The target is a manganese-dependent transcriptional regulator of the DtxR family, from Lactobacillales. Its site is a helical surface where aromatic and aliphatic side chains lie among glutamines and charged residues, and the binder is a nanobody.

Target sequence: MTPIQEKYLLAIEQISFQNEIVKNSQIASFLNVKPSSVTEMVERLSANGMVNCVAYKGIVLTDKGNRELEIVKKRWQIMTNFLKNQLDCSEIEIENIMEEFIQIKNPVFLKKLNSHIKNTNVAY

Starting nanobody: EVQLVESGGGLVQAGGSLRLSCAASGFDFRKSLLLWYRQAPGKQRVVVASINFLGMTLYPDSVKGRFTISRDNAKNTVYLQMNSLKPEDTAVYYCAKKVGGSPSDFHWGQGTQVTVSS

A model of the two together, with the target as the first chain:
Amino acid sequence: MTPIQEKYLLAIEQISFQNEIVKNSQIASFLNVKPSSVTEMVERLSANGMVNCVAYKGIVLTDKGNRELEIVKKRWQIMTNFLKNQLDCSEIEIENIMEEFIQIKNPVFLKKLNSHIKNTNVAY
Amino acid sequence: EVQLVESGGGLVQAGGSLRLSCAASGFDFRKSLLLWYRQAPGKQRVVVASINFLGMTLYPDSVKGRFTISRDNAKNTVYLQMNSLKPEDTAVYYCAKKVGGSPSDFHWGQGTQVTVSS
């Protein structure tokens, strides 16, 4: 999945705490994107089995969507922790770097990165 | 053990402001989605703000522009700044953290009372 698709899944989960069924207008407002962009992305996520459309009400995450979201959260958390706590990046620097860094999905890299973070966080 | 302790509630005149705090312990605060809920007398708890681990915030229309959620990862604390308070904002306010993969399970604080007089 692309980084923008991953942000859509994160947004859908967060909005679902207000309403179980998520409307495209809520996604557009949350992400500050055009409604037409939301429609196109929701169609792609539905085609990939990440969401289901509930007729005339909106969308919900599928079981596949929820499993993928957990993988996404873990990758984002490992990478943002590295940038923030190991490299002392500012929030703006993290945002800019993550646009490129998050495209690295190799599980060996992510495992080694997570192990590196744990080894350097040894308490004094 | 997960603990969430709210503070900062009280009595305030309509149009006034309050800042709520929630001190968190017993979990990885930096990685957590954190929420503020409120429960008015005789009503169900409803979300009034949330903030994810990326700092993205969400508010229902009833409080948007008046309430601001923020987090301080160094202090393990989440805040709710409430401005332009209205009598309908009177409720017990709860800090919450989502439990694992269950969509309905949360860890809750004990709550803090906010009363807005007209």

Residues are numbered sequentially along each chain, not by an antibody scheme. Every structure and every shift in binding described here comes from computation, and none has been checked by experiment. Each trial makes one or more swaps in the working design, which is the best variant so far.

What does Lys98Ala do in the binder's CDR3? Predicted binding stays about the same, and the working design keeps lysine. Alanine still touches the target's Phe17, as lysine does, which suggests that the long, charged side chain adds little in this setting.

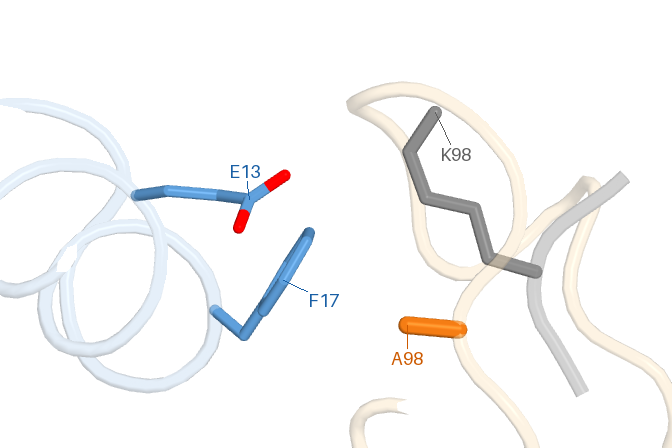
Lys98Ala is shown beside target Glu13 and Phe17, with the old side chain gray, the new one orange and the target's residues blue. Only one of the repeated predictions is pictured each time, with dashes for its possible hydrogen bonds; the discussion ignores those that don't recur across predictions.

How does Tyr59Arg in CDR2 fare? The modelled interface deteriorates sharply, and the swap is dropped. Tyrosine only grazes target Gln18, yet the arginine variant cannot be placed reliably on the target. So slight a contact does not explain the loss; the ring may instead support the nanobody's own structure.

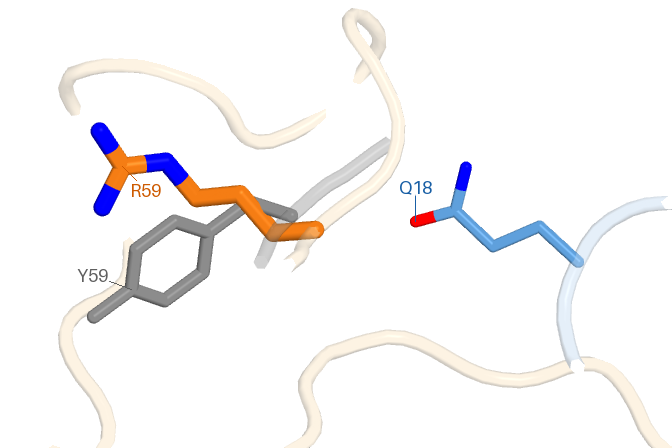
Tyr59Arg is laid onto the earlier design's pose, next to target Gln18.

What follows from Leu58Arg, one position earlier? Predicted affinity is far lower, so leucine stays. It nestles among target Gln14, Ile15, Gln18 and Phe30, whereas the variant has no dependable binding geometry. A long, charged side chain probably fits poorly against the nonpolar Ile15 and Phe30.

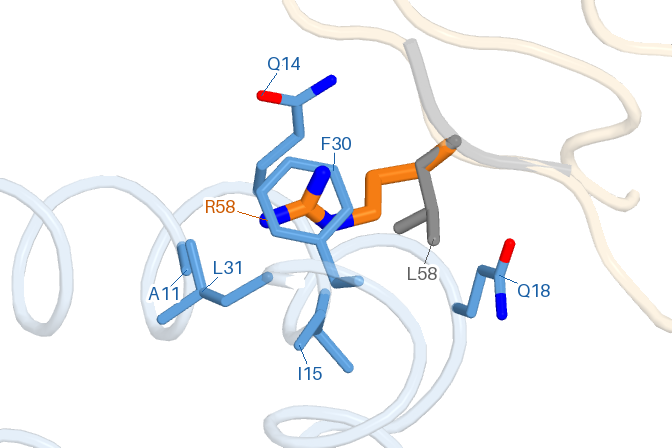
Leu58Arg is overlaid on the earlier pose, among target Ala11, Gln14, Ile15, Gln18, Phe30 and Leu31.

What happens with Phe106Leu in CDR3? Predicted binding is stronger, and this becomes the working design. Both side chains rest against target Phe17, but the contacts around them shift. The backbone of binder Tyr59 gains a hydrogen bond to target Gln18, and binder Lys98 gains packing and a salt bridge with target Glu13, while binder Pro60 loses touch with Gln18. The smaller leucine may let its neighbours settle more favorably.

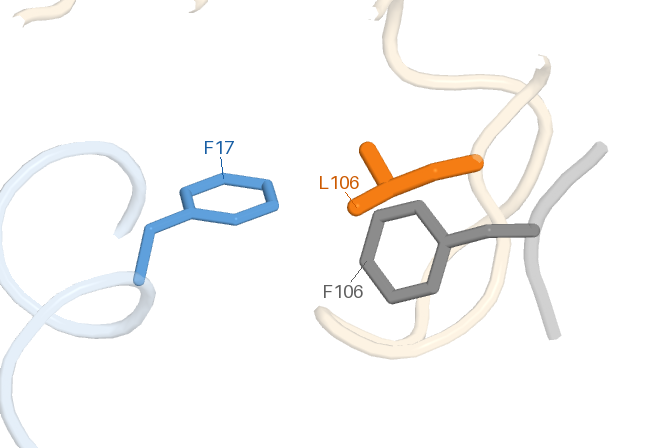
Phe106Leu is shown with target Phe17.

How does the design respond to Asn52Trp in CDR2? Predicted binding is much weaker, and asparagine is retained. It lies against target Gln14 and hydrogen-bonds to it, while the tryptophan variant finds no convincing placement. The bulky ring likely disrupts a close polar fit.

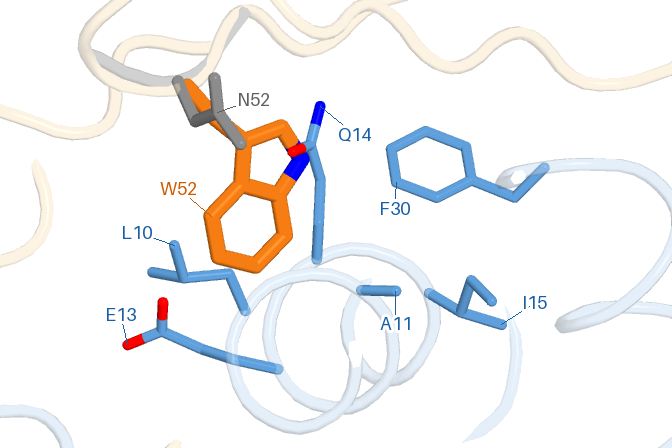
Asn52Trp is superimposed on the earlier pose, near target Leu10, Glu13, Gln14 and Phe30.

What does Leu106Ala do in CDR3? The modelled interface deteriorates, so leucine remains. Alanine makes no lasting contact with the target, and target Phe17 also loses its packing with binder Leu35. The hydrogen bond from binder Tyr59 to target Gln18 and the packing of binder Lys98 on target Glu13 disappear, although binder Pro60 returns to Gln18. In this design, leucine seems to help hold the surrounding contacts together.

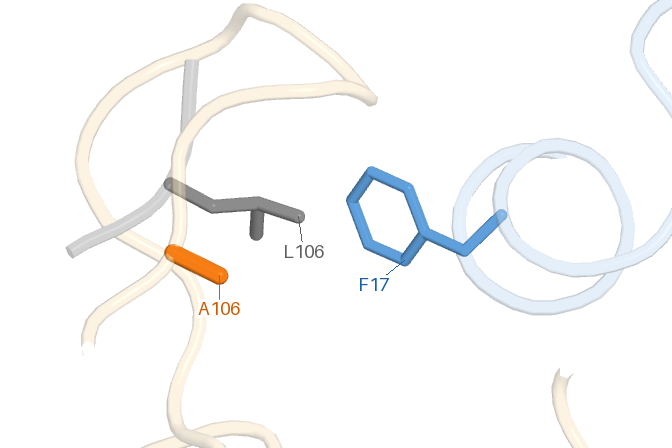
Leu106Ala is shown beside target Phe17.

What comes of Leu33Met in CDR1? Predicted affinity is essentially unchanged, and the swap is not carried forward. Methionine keeps leucine's contacts with target Gln14 and Phe17 and also reaches Glu13. An added contact need not bring a benefit, perhaps because a more flexible chain costs more to hold still.

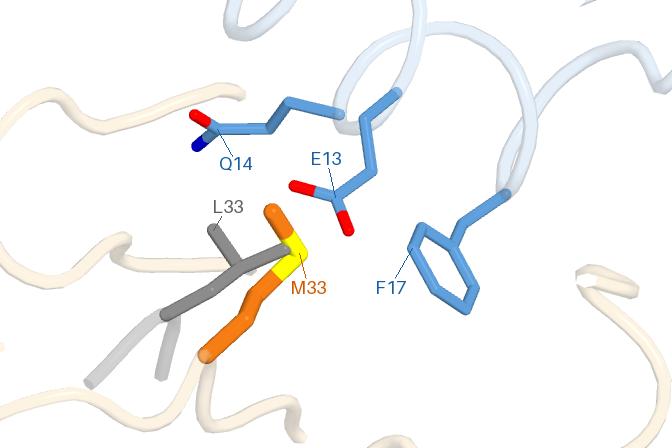
Leu33Met appears with target Glu13, Gln14 and Phe17.

How does Ile51Leu + Tyr59Pro + Gly101Asp, spanning CDR2 and CDR3, turn out? The modelled interface deteriorates greatly, and none of the swaps is kept. Binder positions 51 and 101 only brush target Gln14 and Asn66, respectively, both before and after. Position 59 loses its backbone hydrogen bond to target Gln18, binder Ser50 loses its own to Gln14, and binder Pro103 parts from target Ser16. Proline is a plausible culprit, since it lacks a backbone NH and constrains the chain, but this trial cannot separate the swaps.

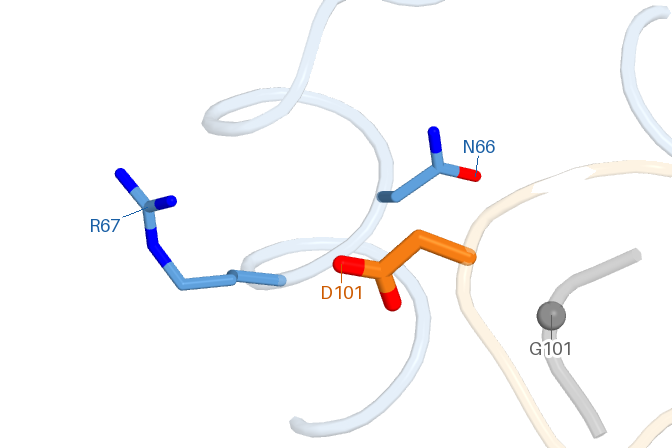
Gly101Asp is shown with target Asn66 and Arg67.

What is the effect of Phe53Leu in CDR2? Predicted affinity is higher, and the swap joins the working design. Leucine meets the same target residues as phenylalanine: Leu10, Lys73 and Trp76. New packing appears elsewhere, with binder Lys31 on target Lys73, binder Leu33 on target Glu13 and binder Leu54 on target Leu10. A smaller hydrophobic side chain may allow the loops to seat more closely.

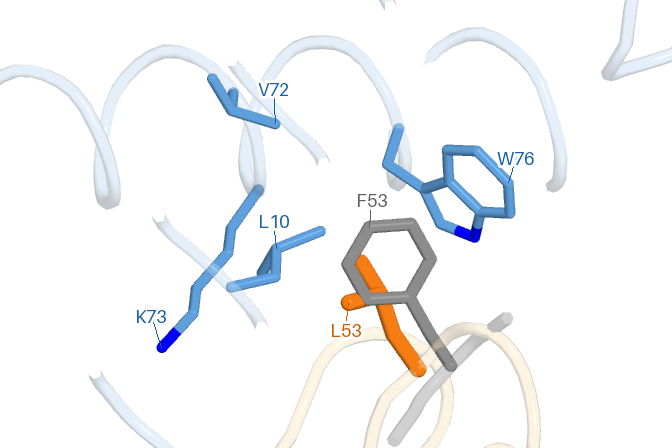
Phe53Leu is drawn among target Leu10, Val72, Lys73 and Trp76.

What does Leu106Ala do now that the binder carries Leu53? Predicted binding holds about level, and the working design keeps Leu106. Alanine only skims target Phe17, but the binder's framework residue Val47 now packs against that ring, and its Pro60 meets target Gln18. These contacts, or the seating that comes with Leu53, may compensate. The cost of a swap can thus depend on the rest of the binder.

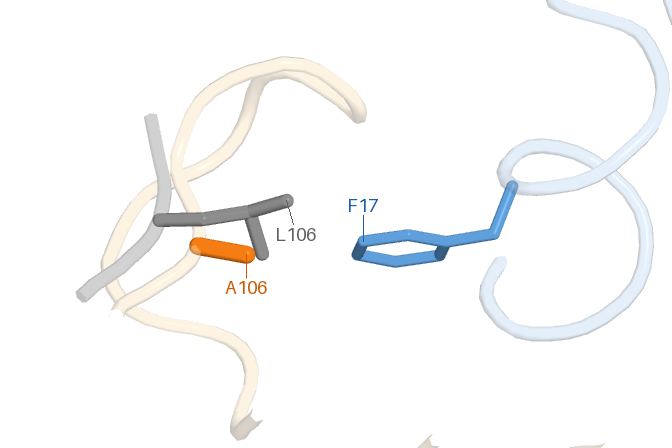
Leu106Ala is drawn next to target Phe17.

How does Leu54Arg in CDR2 fare? Predicted binding is far weaker, and the swap is set aside. Leucine lies against target Leu10 and Trp76, whereas no trustworthy arrangement emerges with arginine. This hydrophobic patch probably cannot repay the cost of stripping water from a charged group.

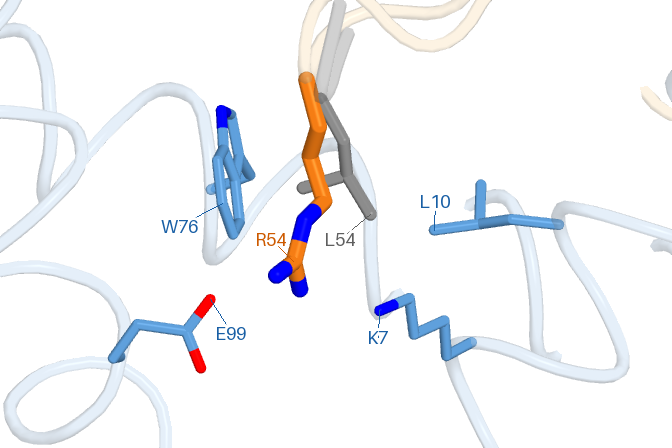
Leu54Arg is laid onto the earlier pose, with target Lys7, Leu10, Trp76 and Glu99.

What happens with Leu33Val in CDR1? The modelled interface is about as good as before, so leucine stays. Valine keeps target Phe17 but no longer reaches Glu13 or Gln14. Binder Asp28 loses its contacts with target Gln77, and binder Arg30 its salt bridge to target Glu91. In exchange, binder Arg30 and Leu53 pack against Gln77, and binder Lys31 forms a salt bridge with target Glu70. The gains and losses appear to cancel.

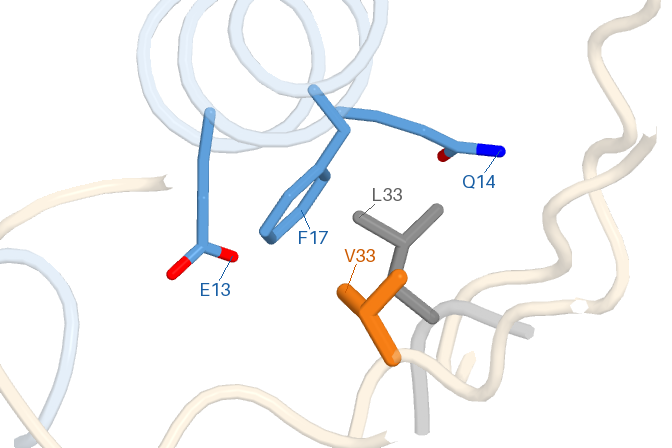
Leu33Val is shown near target Glu13, Gln14 and Phe17.

What follows from Asn52Leu in CDR2? Predicted affinity is much lower, and asparagine again remains. Leucine's side chain cannot make the hydrogen bond to target Gln14, and the variant's position on the target is uncertain. Because leucine is close to asparagine in size, this result and the tryptophan one together point to a need for the polar amide.

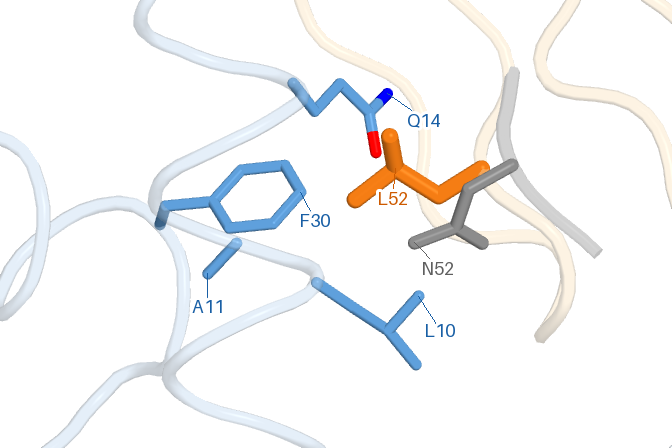
Asn52Leu is overlaid on the earlier pose, beside target Leu10, Ala11, Gln14 and Phe30.

What does Gly101Glu do in CDR3? Predicted binding is much the same, and glycine is kept. A backbone hydrogen bond to target Asn66 gives way to packing against target Arg67, apparently an even trade at the edge of the site.

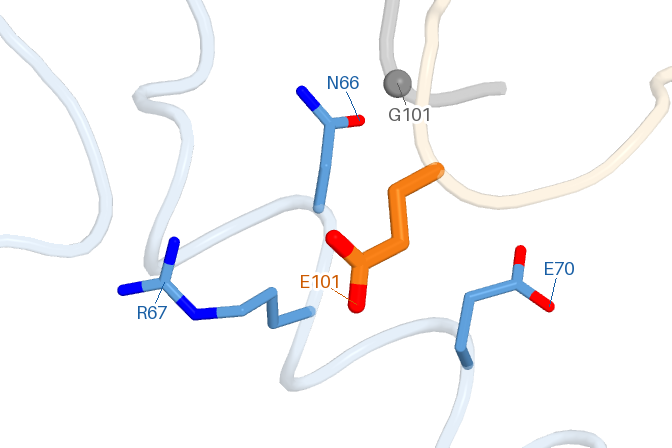
Gly101Glu appears with target Asn66, Arg67 and Glu70.

How does Lys31Ile + Ser50Thr + Lys98Tyr, with a swap in each CDR, turn out? The modelled interface improves, and all three enter the working design. Binder Lys31 touches target Lys73 and Gln77 and hydrogen-bonds to the latter, whereas isoleucine packs against Trp76 and Gln77. Binder Thr50 preserves serine's packing and hydrogen bonds with target Gln14. Binder Tyr98 still lies against target Glu13 and Phe17, giving up the salt bridge to Glu13 but removing a positive charge near target Lys73.

Elsewhere, the backbone of binder Val99 gains a hydrogen bond to that lysine, while binder Leu33, Leu53 and Leu58 lose their packing on target Glu13, Lys73 and Gln14, respectively. Less charge repulsion and more cover for Trp76 could explain the result, but no single swap can be credited.

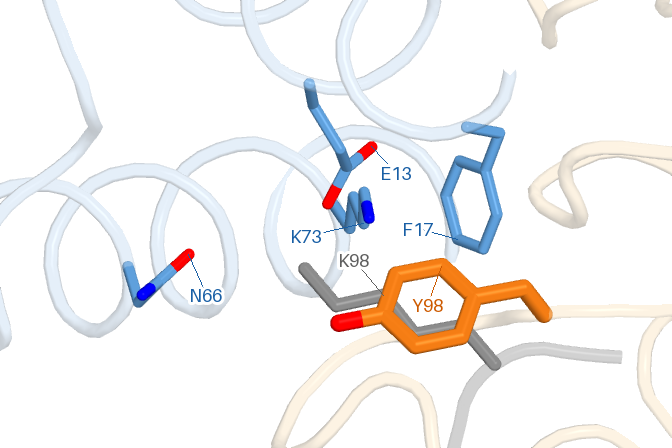
Lys98Tyr is shown among target Glu13, Phe17, Asn66 and Lys73.

The best design overall carries Lys31Ile + Ser50Thr + Phe53Leu + Lys98Tyr + Phe106Leu. Its interface is modelled with confidence, and its predicted binding is far stronger than that of the starting nanobody.

Final nanobody: EVQLVESGGGLVQAGGSLRLSCAASGFDFRISLLLWYRQAPGKQRVVVATINLLGMTLYPDSVKGRFTISRDNAKNTVYLQMNSLKPEDTAVYYCAKYVGGSPSDLHWGQGTQVTVSS

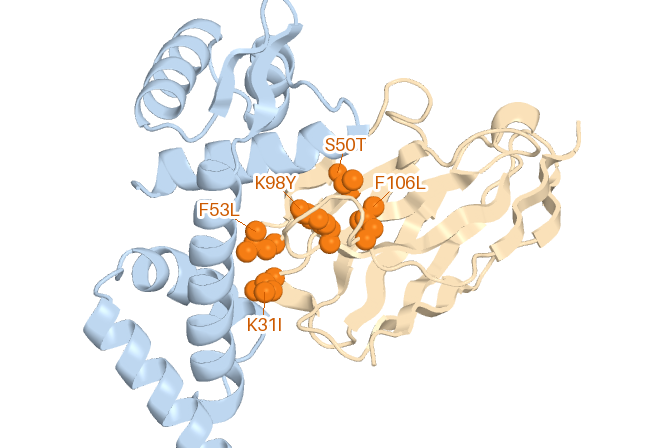
The whole final complex is shown with the target pale blue, the binder pale orange and the side chains that differ from the start as orange spheres.

The predictions favor a binder with a polar centre and hydrophobic flanks, carried largely by CDR2. At the centre, target Gln14 hydrogen-bonds with binder Asn52, a small hydroxyl residue at 50 and the backbone of Met56. On one flank, binder leucines at 53 and 54 cover target Leu10 and Trp76; on the other, binder Leu58 covers target Ile15 and Phe30. Target Phe17 is surrounded by binder Leu33, Leu35, Tyr98 and Leu106, and position 33 also accepts methionine or valine. At the rim, binder Asp28 and Arg30 make polar links to target Gln77 and Glu91.

Leucine is favored over phenylalanine at binder positions 53 and 106, while Ile31, Thr50 and Tyr98 are supported only as a set. The predictions argue against arginine at 54, 58 or 59, against hydrophobic replacements for Asn52, and against the combination containing Pro59. Alanine at 106 is at best neutral, so a medium-sized hydrophobic side chain is the safer choice there.